# A helical minibinder against an HTH domain protein

The target is a helix-turn-helix (HTH) domain protein from Spirochaetales, possibly one domain of a longer chain. Its binding site runs across several helices and a short loop, mixing aliphatic and aromatic side chains with polar and charged ones.

Target sequence: MEKLSSQERILEEIKMLFENHTTGLTNKELAERIGTSESNVCRDLAIFGKYKWISRGEKGRWRLSAEFGGIAGQIMKSYKTARLELSRDEERYITAMQ

Starting minibinder, 90 residues: SMLELAEFIEGIFDMFLDALRFFKEHGIKYTKKEIKDAEKFLEMMKGGLQIILELIADMEPSKELKKVIKQMEDKIKEQKEIIKELKAKS

Backbone model:
Amino acid sequence: MEKLSSQERILEEIKMLFENHTTGLTNKELAERIGTSESNVCRDLAIFGKYKWISRGEKGRWRLSAEFGGIAGQIMKSYKTARLELSRDEERYITAMQ
Amino acid sequence: SMLELAEFIEGIFDMFLDALRFFKEHGIKYTKKEIKDAEKFLEMMKGGLQIILELIADMEPSKELKKVIKQMEDKIKEQKEIIKELKAKS
Repeated sequence: MEKLSSQERILEEIKMLFENHTTGLTNKELAERIGTSESNVCRDLAIFGKYKWISRGEKGRWRLSAEFGGIAGQIMKSYKTARLELSRDEERYITAMQ
Repeated sequence: SMLELAEFIEGIFDMFLDALRFFKEHGIKYTKKEIKDAEKFLEMMKGGLQIILELIADMEPSKELKKVIKQMEDKIKEQKEIIKELKAKS
């Protein structure tokens, strides 16, 4: 089994937490998917916990922190809506010119 | 690689900064709660930069990684300035 460097593990672990932000993932679940030990997962993620990007919830599940996930979601939802409205206005203008 | 991790984090900065830029450019008003949320996200951005800096503390970053780190720093500064503007108007 090819071992990932700590840097490669960290990237994959964080991507999985973003993909599973609702439920979160345990050290065991992450370790199984990455092909590493639970100790490595815990160590890998500790620094993201230190800076409050993630936190441990009930039953030891890592999740995006409530602040990060809630704030990020609200901002991006509003942005996508505003972007789509601008796009629709642009399309009507371009169509009217043809 | 550290470059890929930094690019992932910097991409998150970029998405949120683009949102703030768009709202500022189009005069979209922020509530006091939204300003507070933007301040909290600024602290998350600073945290993201620190994560990278701590992970590379014992190595010499490549030129490409240094560029991404500079981009992260610049975006943190820009978000801070936009927040100051929003607070002055609230």

All structures and binding effects here are computed predictions, not experimental measurements. Each mutant is built on and compared with the parent sequence, meaning the best design so far. Mutations always refer to the binder.

## Along the binder's first helix

Were the binder to carry F8E+I9L, how would it fare against the target?

Result: Likely far worse than the parent sequence. Binder Phe8 lies against target Leu11, Ile14, Lys15 and Phe18, whereas glutamate only grazes Leu11. Binder Leu9 keeps isoleucine's contacts with target Phe48 and Trp53. Replacing a ring with a charge in a largely nonpolar patch is the probable cause, though neither mutation is tested alone.

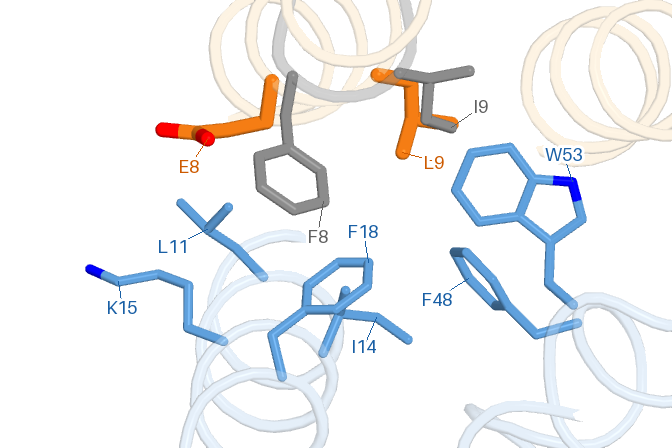
F8E+I9L near target Leu11, Ile14, Phe18, Phe48 and Trp53, with old side chains gray, new ones orange and target residues blue. In every panel, a dashed line is a polar contact in that particular model; only those that persist from model to model count as bonds in the text.

Does the M15K+E34Q mutant bind less or more avidly than the parent sequence?

Result: More avidly, by prediction, and both mutations are carried forward. Binder Lys15 rests on target Met76 as methionine did, presumably through its hydrocarbon stem. Binder Gln34 brushes target Ser78, where glutamate had no lasting contact. These small shifts do not reveal which mutation helps.

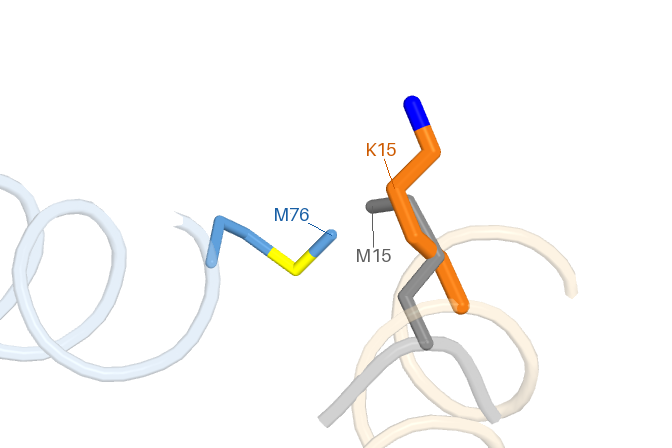
M15K beside target Met76.

## The middle of the binder's second helix

Which label suits M44E: beneficial, detrimental or neutral?

Result: Detrimental, with a large predicted loss. Binder Met44 sits against target Lys52 and Phe68 and makes a backbone hydrogen bond to Trp53. Glutamate keeps that bond and the Phe68 contact but loses Lys52, despite their opposite charges. A carboxylate is probably costly to strip of water beside an aromatic ring.

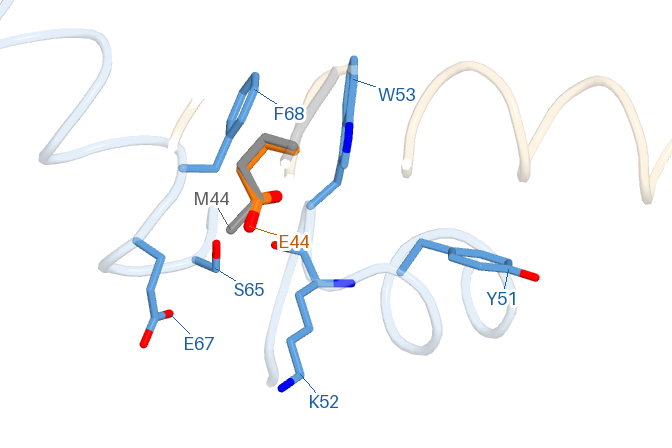
M44E among target Tyr51, Lys52, Trp53, Glu67 and Phe68.

Does H26Y+D37Y+M44W damage binding to the target?

Result: It does; predicted binding suffers greatly. Binder Tyr26 stays on target Leu86, and binder Tyr37 presses more closely on target Ile71, Gln74 and Ile75. Binder Trp44 reaches target Glu67, Phe68 and Ile71 and hydrogen bonds to the Lys52 backbone. However, binder Phe41 loses target Ile71 and Ile75, suggesting that the bulky newcomers displace existing packing.

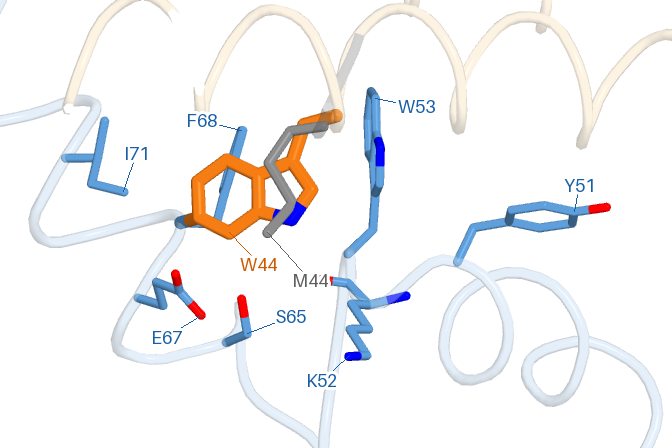
M44W among target Lys52, Trp53, Glu67, Phe68 and Ile71.

Tighter or looser binding after K40A?

Result: Neither, really, in the prediction, so the parent sequence stays. Binder Ala40 still meets target Ile71, which suggests that lysine's length and charge add little here.

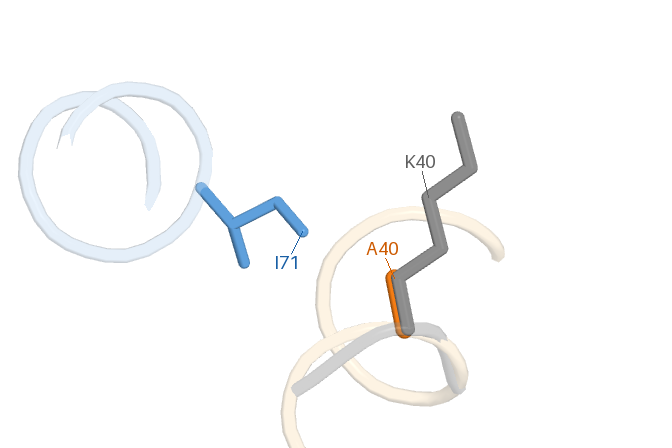
K40A beside target Ile71.

## The centre of the interface and its surroundings

How would a binder carrying S1Y+G47V fare?

Result: Likely far worse than the parent sequence. In the parent, binder Ser1 skims target Gln7 and Glu8, and binder Gly47 skims target Tyr51 and Trp53. The mutant cannot be placed reliably on the target, so its contacts are unknown. Branched valine may not fit where glycine does, but that is conjecture.

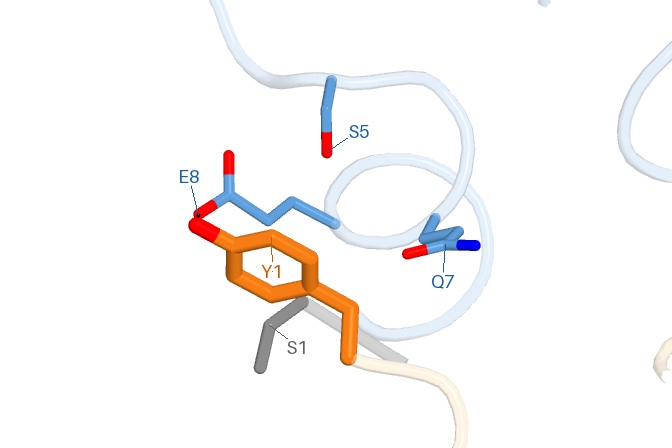
S1Y near target Ser5, Gln7 and Glu8.

Is the target bound less or more avidly with I12M+D18L+G47W?

Result: Far less avidly, as modelled. Binder Met12 keeps target Phe18 but loses Trp53, while binder Leu18 settles against target Tyr79. Binder Trp47 meets target Tyr51 and Lys52, yet binder Phe16 and Phe41 lose target Ile75 and Ile71, respectively. A large ring replacing glycine may wedge the surfaces apart, although the other mutations could contribute.

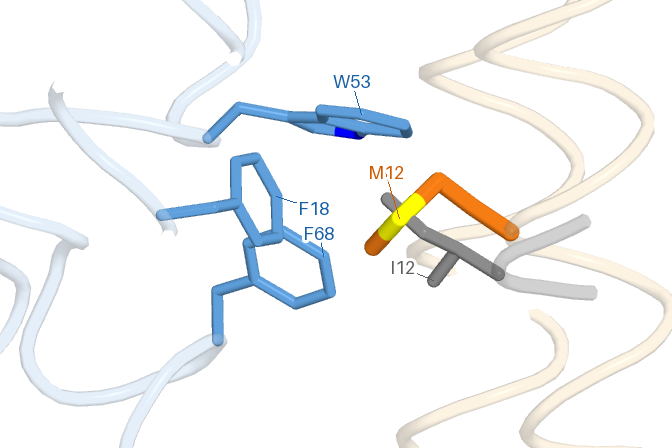
I12M near target Phe18, Trp53 and Phe68.

Is F16G+Q34G beneficial, detrimental or neutral?

Result: Detrimental, according to the prediction. Binder Phe16 covers target Ala72, Ile75 and Met76, while glycine scarcely reaches Ile75. Binder position 34 also loses its light contact with target Ser78. Both lost packing and glycine's tendency to destabilize helices could be responsible.

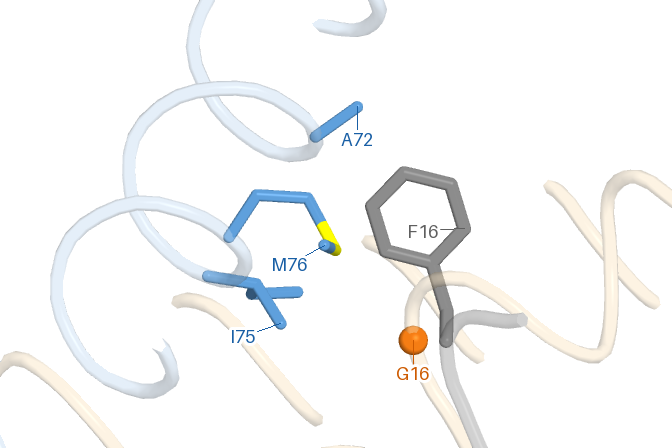
F16G facing target Ala72, Ile75 and Met76.

Does F16Y+D18S+G47I harm binding?

Result: It does; computed binding falls sharply. Binder Tyr16 retains only target Ile75, and binder Ser18 has no stable partner. Binder Ile47 leans on target Tyr51 and Trp53, but binder Ile12 and Phe13 lose that tryptophan, and binder Ile9 loses target Phe48. Every mutant that enlarges Gly47 fares badly, which points to limited room, though none isolates the position.

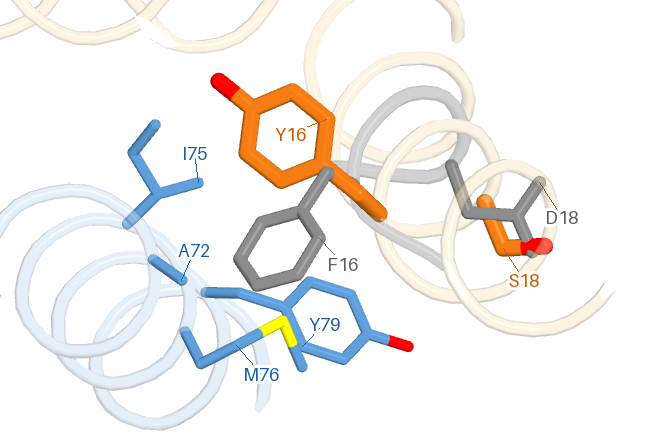
F16Y+D18S near target Ala72, Ile75, Met76 and Tyr79.

Is binding tighter or looser after M44L?

Result: Tighter, by prediction, and Leu44 joins the parent sequence. Leucine preserves the contacts with target Lys52 and Phe68 and the backbone hydrogen bond to Trp53, so contacts alone do not explain the gain. Alongside the glutamate and tryptophan mutants, it suggests a preference for a medium-sized nonpolar side chain, with leucine perhaps helped by being less flexible than methionine.

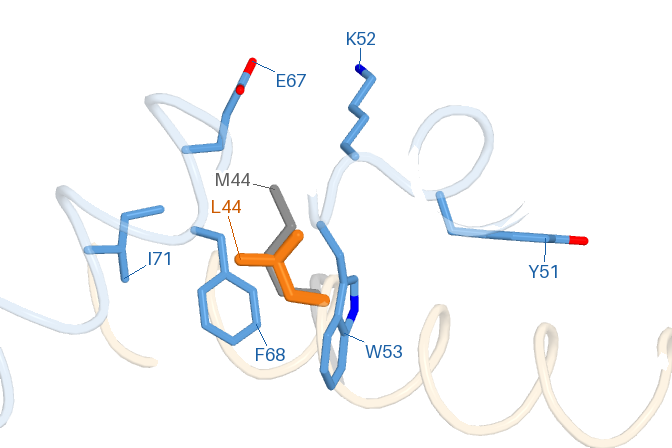
M44L among target Lys52, Trp53, Glu67 and Phe68.

## Toward either end of the binder's first helix

Were the binder to carry F8V+I9D+F23K, how would it compare?

Result: Likely far worse than the parent sequence. No dependable bound arrangement emerges. In the parent, binder Phe8 covers the patch around target Ile14, binder Ile9 meets target Phe48 and Trp53, and binder Phe23 meets target Ser78 and Ala82. Shrinking the first and charging the others plausibly removes too much hydrophobic surface.

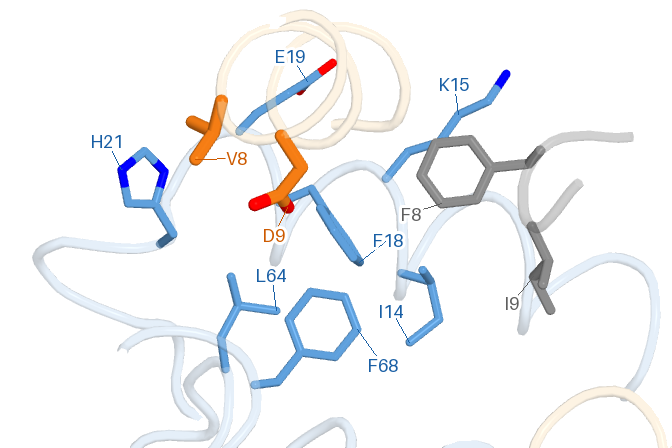
F8V+I9D, with the mutant laid onto the earlier design's pose, near target Ile14, Lys15, Phe18 and Phe68.

Does the H26N+M59E mutant bind less or more avidly?

Result: About equally avidly, as computed, and the parent sequence is unchanged. Binder Asn26 takes over histidine's contact with target Leu86. Binder Glu59, in a loop, only grazes target Gln7, as methionine did. Both positions appear tolerant.

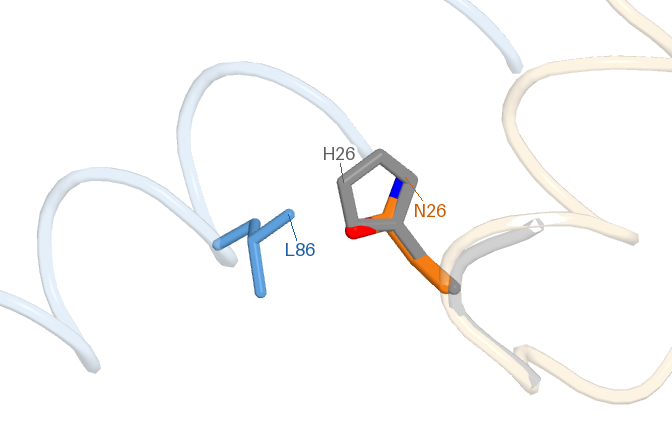
H26N beside target Leu86.

Which describes F8V+F22W+F23D: beneficial, detrimental or neutral?

Result: Detrimental, and heavily so in the prediction. Binder Val8 keeps just a faint contact with target Leu11. Binder Trp22 holds target Ala82 and gains Glu85, but gives up Tyr79, Arg83 and Leu86. Binder Asp23 trades packing for a hydrogen bond to target Ser78, apparently poor compensation for the aromatic contacts lost along the helix.

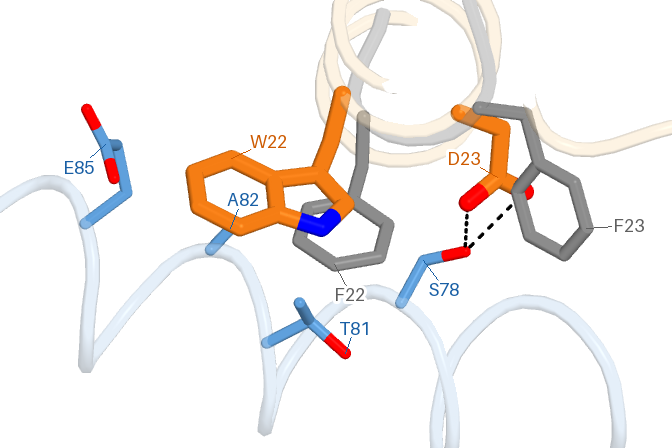
F22W+F23D, with the old binder laid onto the new pose, near target Ser78, Thr81, Ala82 and Glu85.

Does H26N by itself damage binding?

Result: It doesn't; predicted binding is stable, and the parent sequence keeps His26. Asparagine touches target Leu86 more lightly than histidine does, so close packing there seems dispensable.

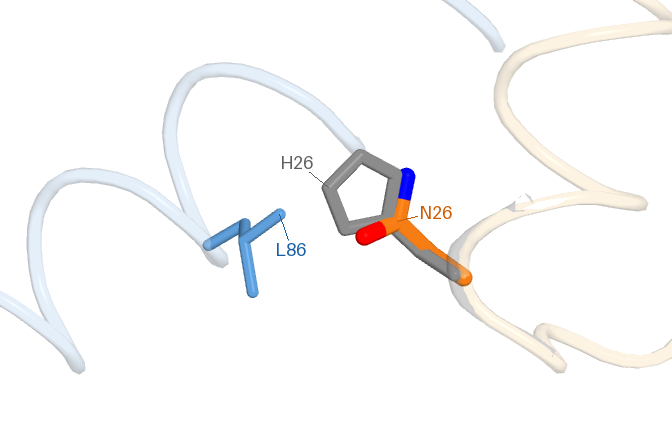
H26N next to target Leu86.

## The rim of the interface

Tighter or looser binding with Q34E+D37A+E54D?

Result: Looser, as modelled. Binder Glu34 hydrogen bonds to target Ser78, as Gln34 does in the current parent, and binder Ala37 rests on target Ile75. Binder Asp54 keeps the salt bridge to target Lys50 and the hydrogen bond to Tyr51. The cost may be indirect, since binder Phe41 loses target Phe68 and Ile75, and binder Leu44 loses target Lys52.

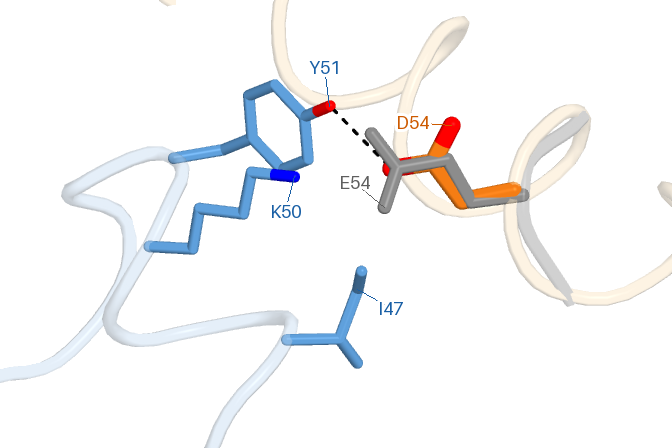
E54D near target Ile47, Lys50 and Tyr51.

How would the binder fare with E4Y+A38M+M59E?

Result: Likely better than the parent sequence, and all three mutations are kept. Binder Tyr4 touches target Leu11 more lightly than glutamate did, while binder Met38 and Glu59 remain in glancing contact with target Ile75 and Gln7, respectively. Elsewhere, binder Leu5 gains target Phe48, binder Phe23 regains target Tyr79, and binder Tyr30 hydrogen bonds to target Ser78. Binder Phe13 loses target Trp53, and binder Phe16 loses target Ala72 and Met76. The benefit may come from a resettling of the interface, and no single mutation can be credited.

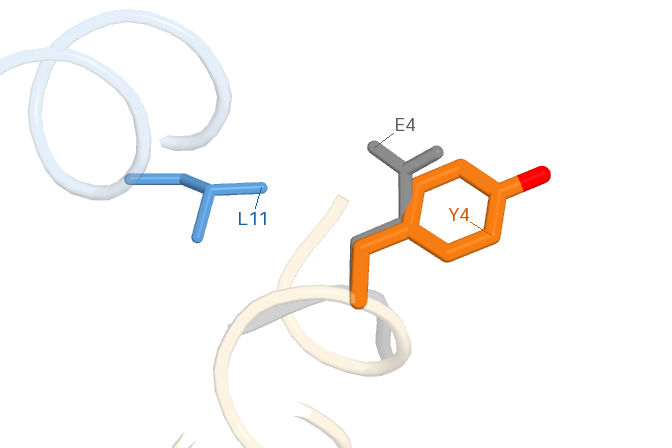
E4Y beside target Leu11.

## The interface as a whole

The best design carries E4Y+M15K+E34Q+A38M+M44L+M59E. It is predicted to bind far better than the starting design, with a confidently modelled interface.

Final sequence: SMLYLAEFIEGIFDKFLDALRFFKEHGIKYTKKQIKDMEKFLELMKGGLQIILELIADEEPSKELKKVIKQMEDKIKEQKEIIKELKAKS

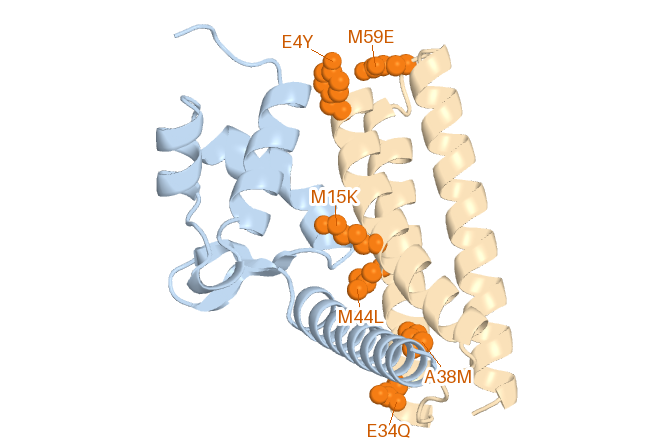
The final complex, with the target pale blue, the binder pale orange and side chains that differ from the start as orange spheres.

What does this target want from a binder?

The predictions favor a long hydrophobic face built from two helices. On the first, they favor aromatic Phe8 against target Leu11, Ile14 and Phe18, with aliphatic Ile9 and Ile12 around target Trp53. Binder Phe16, Phe22 and Phe23 continue that face along the target helix from Ile75 to Leu86. The evidence for these positions comes from combined mutations.

On the second helix, the clearest preference is a medium-sized nonpolar residue at position 44, with leucine the best of those tried. The favored design also keeps binder Phe41 against target Phe68 and Ile75, glycine at position 47, and binder Glu54 paired with target Lys50 and Tyr51. Binder positions 26, 40 and 59 look more forgiving.

The predictions argue against putting charges into the hydrophobic face, shrinking its phenylalanines, or adding bulk at positions 44 and 47. Extra contacts at a mutated residue are not expected to help when they crowd out the central packing around it.